# Side-chain requirements of a nanobody interface with a HicA family toxin

The target was a HicA family addiction module toxin from an unclassified Nitrospira, and the sequence used may represent one domain of the protein.

Target sequence: MKYRDFLKVLTANGFVEIRQESRHHQFEGYVDGKRRMVTAAYSQPGEDIKPRNLASMIRQSGLPKKLFD

The binder was a nanobody (VHH), numbered here sequentially along its chain rather than by an antibody convention.

Starting sequence: EVQLVESGGGVVQPGGSLRLSCAASGFTVSINSMYWYRQAAGIERELIASILFTGTTNYVDSVKGRFTISRDNSENTMYLQMNSLRAEDTGLYYCAAAVLLRSENYVKSYWGQGTLVTVSS

Predicted complex (target, then binder):
Amino acid sequence: MKYRDFLKVLTANGFVEIRQESRHHQFEGYVDGKRRMVTAAYSQPGEDIKPRNLASMIRQSGLPKKLFD
Amino acid sequence: EVQLVESGGGVVQPGGSLRLSCAASGFTVSINSMYWYRQAAGIERELIASILFTGTTNYVDSVKGRFTISRDNSENTMYLQMNSLRAEDTGLYYCAAAVLLRSENYVKSYWGQGTLVTVSS
């Protein structure tokens, strides 16, 4: 999964980029009434996401894992 | 090019009402998720309301029951109706959108420049 694909799902579910510092992009959203913050570390949106980083970002989002299949 | 322009800010007494507008160009409001943020002096921007492309709305607890987010597809504009305003609602109000740039297959977030709301007695 590429970062641009992850970000399409993330933003479709109520997240917006609020801050960027270097290659660290912070997204904010609400899931089940709770405020969630997701940090995505990339330089180009076409980069592949390492499985460990993908799992971490999904956990941060609080979104169902199935949305990212 | 994508642009967001907020309007409708002003000075209002506590208990009063204001309606903010976010006029969009370069994308269609009905098929993109949109957001209202506010920023009080010395504080980071905070999300207060959102309307997802599905039409689902969300609010933070501090504005629930007082603020209503909506959109008008014919005017390509998002609104924030603010009722029962309090001094703590004073700040710059920003609209934001997460827009799919289809030619780049990439979602980008866009921000307006803000409209000032002052609630004072």

The site on the toxin comprised a helix bearing Lys8, Thr11 and Ala12, a loop at Gly14 and Phe15, and strands that included Val16 to Arg19 and Glu28 to Tyr30. The starting nanobody met this surface with all three complementarity-determining regions (CDRs) and part of its framework. Each mutant was made from the current lead, the best design at that point, and compared with it. All structures were modelled, so every effect on binding is a prediction rather than a measurement.

## CDR2 and CDR3 along the target helix

The CDR2 substitution F53N improved the modelled interface. Binder Phe53 had rested against target Ala12, whereas the asparagine only grazed it, and binder Tyr106 gained a contact with target Leu7. Alanine offers little surface for burying an aromatic ring, so a small polar residue may have suited this position better. The mutant became the current lead.

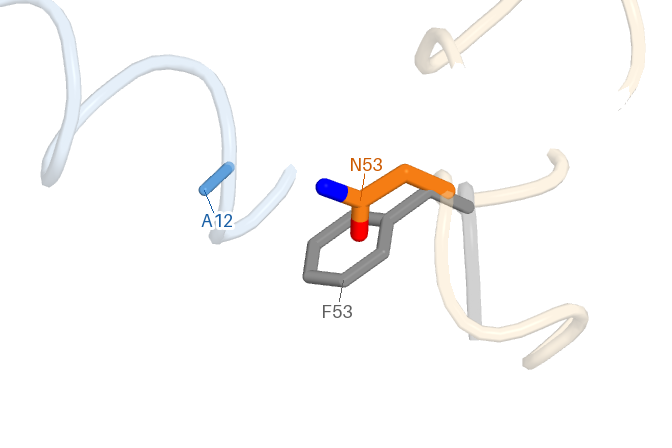
F53N beside target Ala12, with the old side chain in gray, the new one in orange and the target in blue. Each close-up shows one of several predicted models, with close polar atoms joined by dashes; the description keeps to bonds found in a majority of the models.

With N105Q, in CDR3, computed binding went down. Binder Asn105 had packed against target Arg4 and formed a hydrogen bond to target Lys8. Glutamine kept the bond but lost the packing, and binder Tyr106 left target Leu7. The amide apparently fitted less well when carried one methylene group further out.

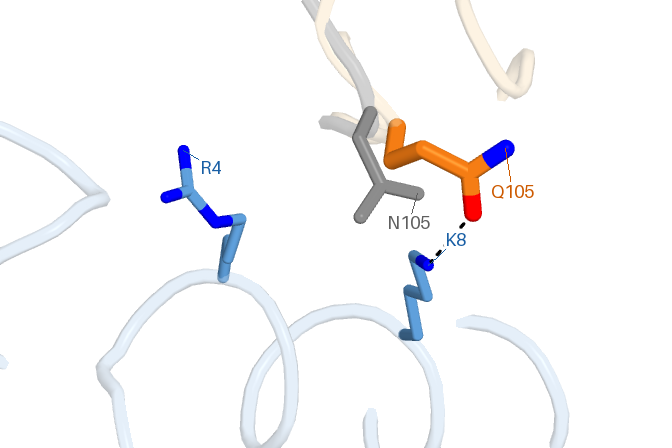
N105Q with target Arg4 and Lys8.

N105T caused the modelled interface to deteriorate. Threonine made no hydrogen bond to target Lys8 and only brushed Arg4. Binder Tyr106 lost both its contact with target Leu7 and its hydrogen bond to target Tyr42, while binder Trp111 parted from target Val16. These wider losses suggested that Asn105 helped to position the surrounding loop.

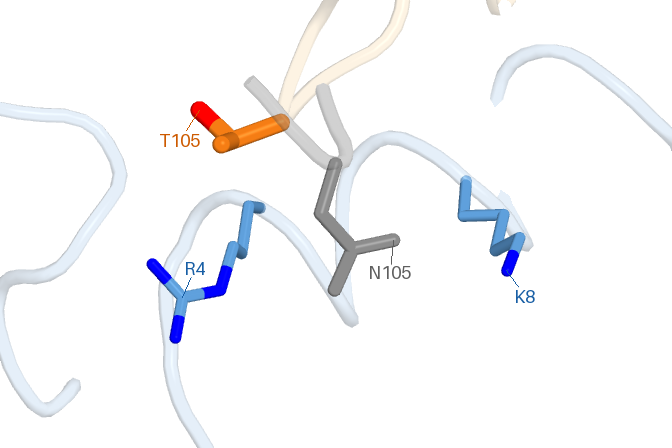
N105T beside target Arg4 and Lys8.

In CDR2, L52Q sent computed binding sharply down. Binder Leu52 had made only marginal contact with target Ala12 and Gly14, yet the mutant could not be placed reliably on the toxin. A nonpolar side chain may be preferred where the helix ends, although such light contacts did not explain the size of the loss.

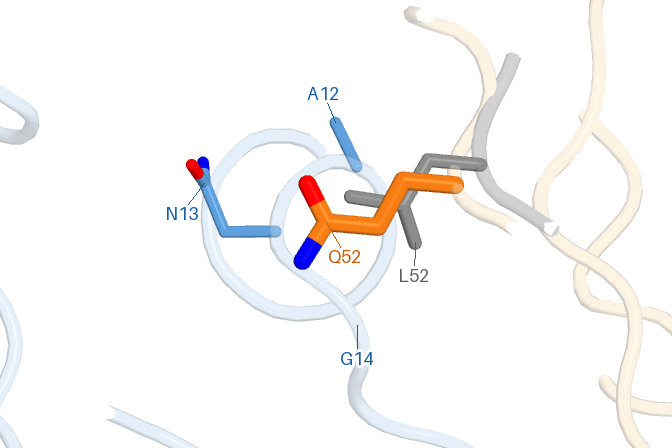
L52Q with target Ala12, Asn13 and Gly14.

N105I caused a large deterioration of the modelled interface, and no dependable binding arrangement emerged. Isoleucine is hydrophobic and branches close to the backbone. Its side chain could not reproduce the hydrogen bond to target Lys8, and was probably ill suited to the charged surroundings of target Arg4 and Lys8.

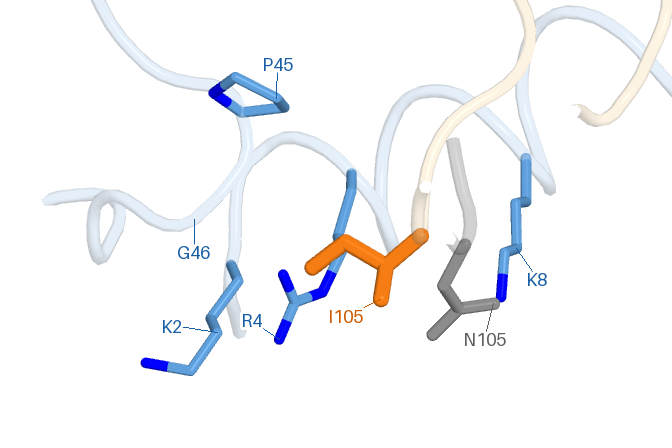
The N105I mutant laid onto the earlier design's pose, near target Arg4, Lys8 and Pro45.

Removing the same side chain with N105G lowered computed binding. Glycine scarcely reached target Arg4 and Lys8, and binder Tyr106 again lost its interactions with target Leu7 and Tyr42. A more flexible loop, no longer tethered to the helix, may have held the neighbouring tyrosine less well.

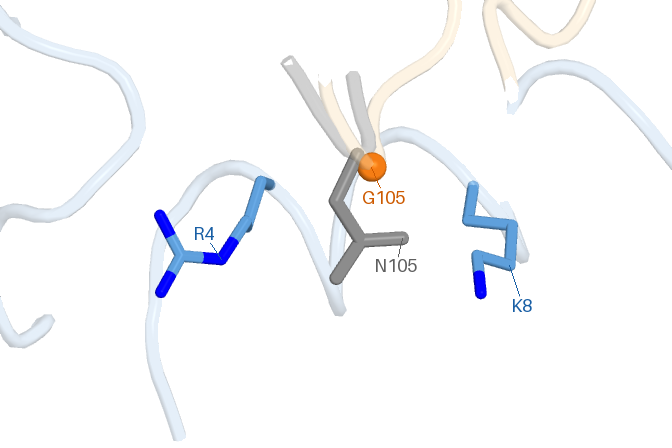
N105G with target Arg4 and Lys8.

## CDR3 against the target strand and neighbouring surface

With S109Y, computed binding fell steeply. Binder Ser109 had lain against target Glu17 and formed a hydrogen bond to its backbone, whereas the mutant had no well-defined position on the toxin. So close an approach to the strand probably left no room for an aromatic ring.

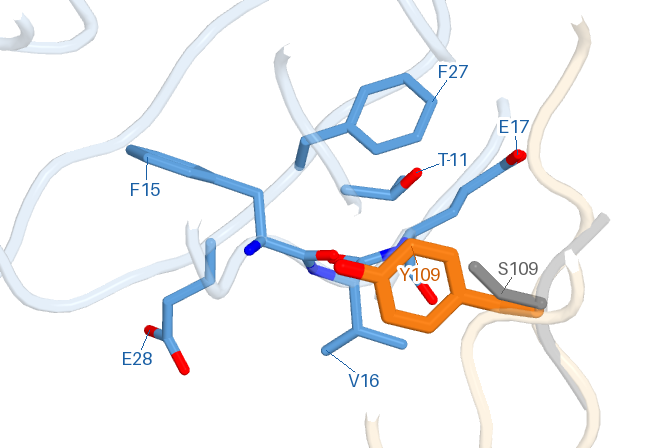
The S109Y mutant laid onto the earlier design's pose, with target residues including Val16, Glu17 and Phe27.

S109A made the modelled interface much worse and left the placement of the nanobody uncertain. Alanine is essentially serine without its hydroxyl group, so crowding was an unlikely cause. The result pointed instead to the hydrogen bond with the backbone of target Glu17.

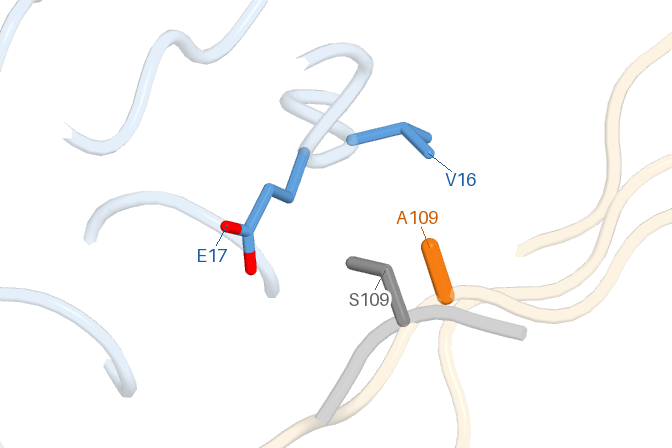
S109A beside target Val16 and Glu17.

After S109D, computed binding went far down, again without a reliable model of the complex. Aspartate is polar, but its carboxylate cannot donate a hydrogen bond as serine does. It would also have brought a negative charge close to target Glu17, so polarity alone seemed insufficient here.

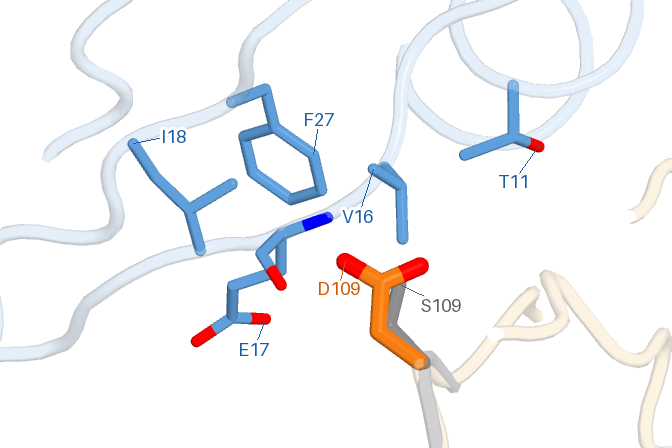
The S109D mutant laid onto the earlier design's pose, near target Val16, Glu17 and Ile18.

Y106W led to a poorer modelled interface. Binder Tyr106 had touched target Arg4, Leu7 and Pro45 and formed a hydrogen bond to target Tyr42, but tryptophan retained only the proline contact. The larger ring, which lacks a hydroxyl group, apparently matched this surface less well.

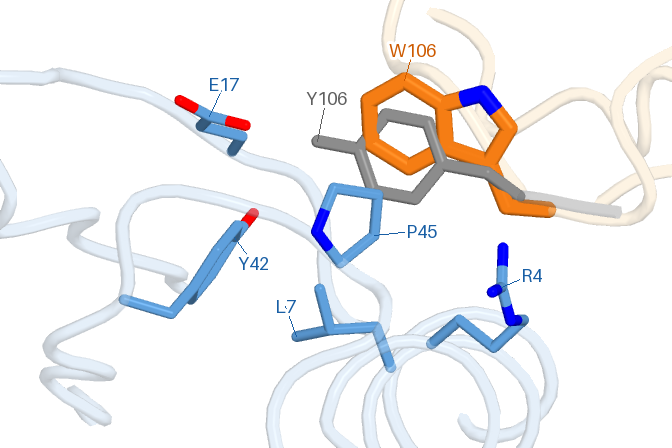
Y106W among target Arg4, Leu7, Tyr42 and Pro45.

A98Y drove computed binding sharply down. Binder Ala98 had sat against target Thr11. In the mutant the nanobody docked differently, with the tyrosine against target Ile18 and Glu28 and hydrogen-bonded to the latter. The ring probably could not fit beside the helix, so its new contacts came at the expense of the original arrangement.

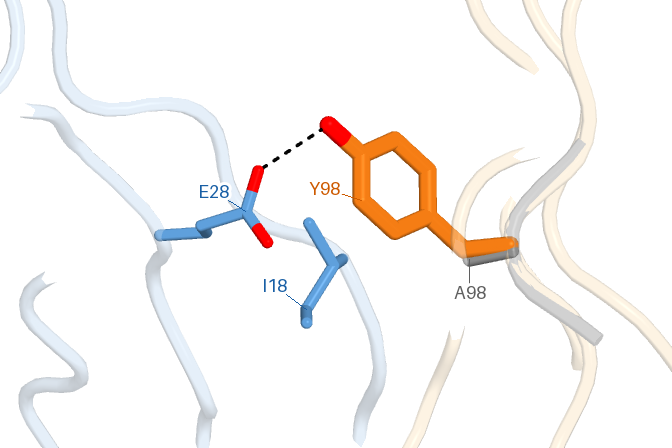
A98Y with target Ile18 and Glu28, the old binder laid onto the new pose.

## CDR1 and CDR3 around the junction of helix and strand

The CDR1 substitution Y35F greatly improved the modelled interface. Binder Tyr35 had formed hydrogen bonds to the backbone of target Thr11 and Phe15 while resting on Gly14 and Val16. Phenylalanine gave up those bonds and lay across target Gly14, Phe15 and Val16. Binder Leu47 gained a contact with target Gly29, although binder Tyr106 and Trp111 lost theirs with target Leu7 and Val16, respectively. Burying the hydroxyl may have cost more than its hydrogen bonds repaid. This mutant, which retained F53N, became the current lead.

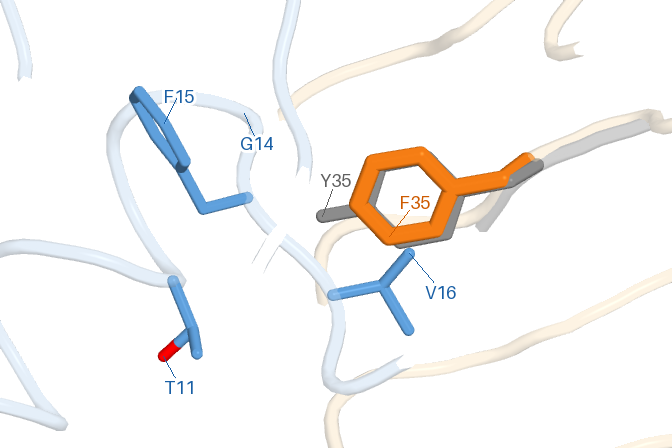
Y35F with target Thr11, Gly14, Phe15 and Val16.

With S109H, the modelled interface deteriorated severely. The nanobody adopted a different orientation, in which histidine touched and hydrogen-bonded to target Glu28 in place of the serine's interactions with Glu17. Like the other substitutions at this position, it suggested a need for a small hydroxyl-bearing residue beside the strand.

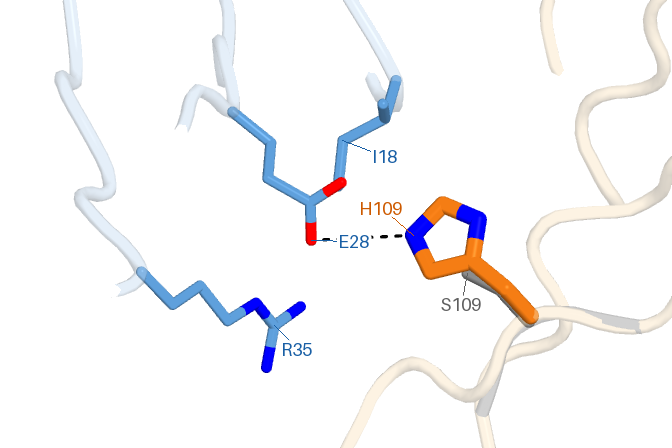
S109H with target Ile18, Glu28 and Arg35, the old binder laid onto the new pose.

N105Y brought computed binding down. The hydrogen bond from binder Asn105 to target Lys8 disappeared, and the tyrosine only skimmed target Arg4. The added aromatic surface thus appeared to offer little in exchange for the short amide.

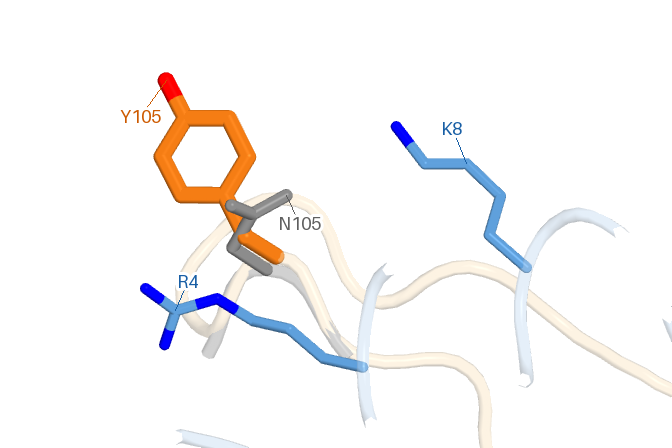
N105Y beside target Arg4 and Lys8.

A98V left computed binding essentially unchanged. Valine kept the contact with target Thr11 and also reached Val16, while binder Val107 gained target Leu7. However, binder Ser33 lost its hydrogen bond to the backbone of target Thr11, and binder Phe35 and Leu47 parted from target Phe15 and Gly29, respectively. Gains and losses seemed to cancel, and the current lead kept Ala98.

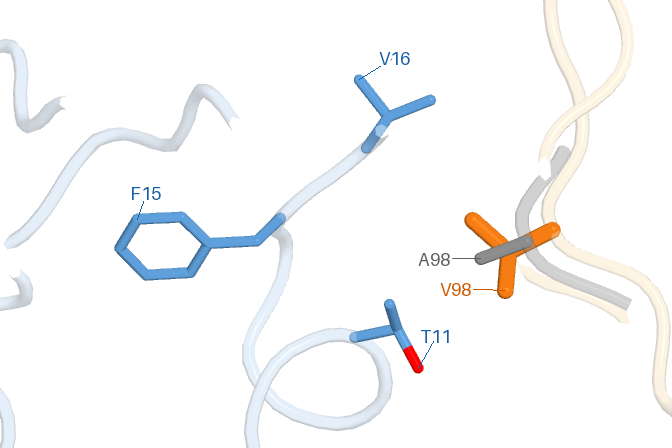
A98V with target Thr11, Phe15 and Val16.

## The face of the target strands

In CDR2, N58V raised computed binding. Binder Asn58 had hardly met target Tyr30, whereas valine packed against it, plausibly because a compact nonpolar side chain complements an aromatic ring. The framework also engaged target Arg35, through a salt bridge from binder Glu46 and a hydrogen bond from the backbone of binder Leu47. The substitution was carried into the current lead.

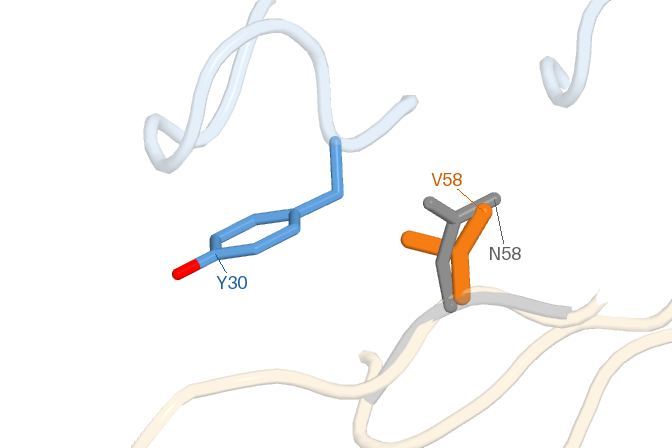
N58V beside target Tyr30.

At the base of CDR3, A96I produced a large deterioration of the modelled interface. Isoleucine made fuller contact with target Val16, which binder Ala96 had only grazed. However, binder Tyr37 lost its packing with target Val16 and Glu28, and binder Leu47 took up both residues, adding a backbone hydrogen bond to Glu28. The bond from binder Ser33 to target Thr11 was also lost. The extra bulk probably displaced neighbours that had already fitted well.

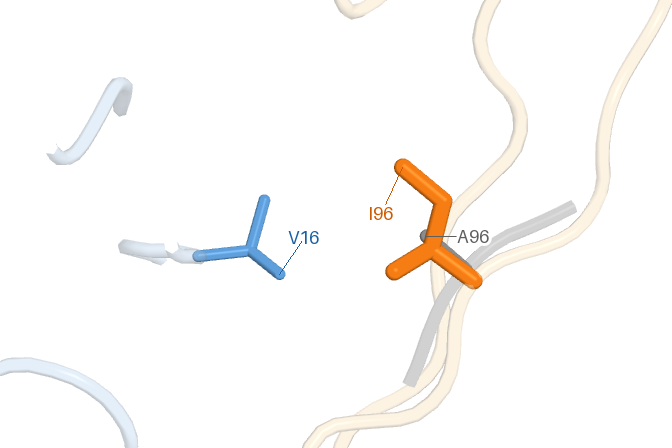
A96I beside target Val16.

## Requirements of the site

The best design overall combined Y35F, F53N and N58V. Its interface was predicted with confidence, and its computed binding was far better than that of the starting nanobody.

Final sequence: EVQLVESGGGVVQPGGSLRLSCAASGFTVSINSMFWYRQAAGIERELIASILNTGTTVYVDSVKGRFTISRDNSENTMYLQMNSLRAEDTGLYYCAAAVLLRSENYVKSYWGQGTLVTVSS

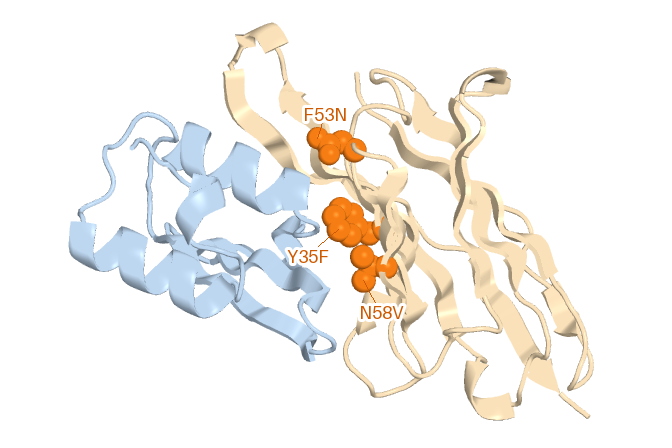
The whole final complex, with the target in pale blue, the binder in pale orange and the side chains that differ from the start as orange spheres.

The predictions favoured a largely nonpolar centre, with binder Phe35, free of a hydroxyl group, over target Gly14 to Val16, and binder Val58 against target Tyr30. Binder Tyr37 and Trp111 covered target Val16 and Ile18, although neither was varied. Around this centre they favoured closely fitted polar groups: binder Ser109 at the backbone of target Glu17, binder Asn105 at target Lys8 and binder Tyr106 at target Tyr42. At the end of the target helix, leucine was preferred to glutamine at binder position 52, and asparagine to phenylalanine at 53.

The models argued against every tested replacement of binder Ser109 or Asn105, and against tryptophan at 106. They also favoured small residues at binder positions 96 and 98, where valine was tolerated at 98, but tyrosine there or isoleucine at 96 made new contacts while greatly lowering predicted binding.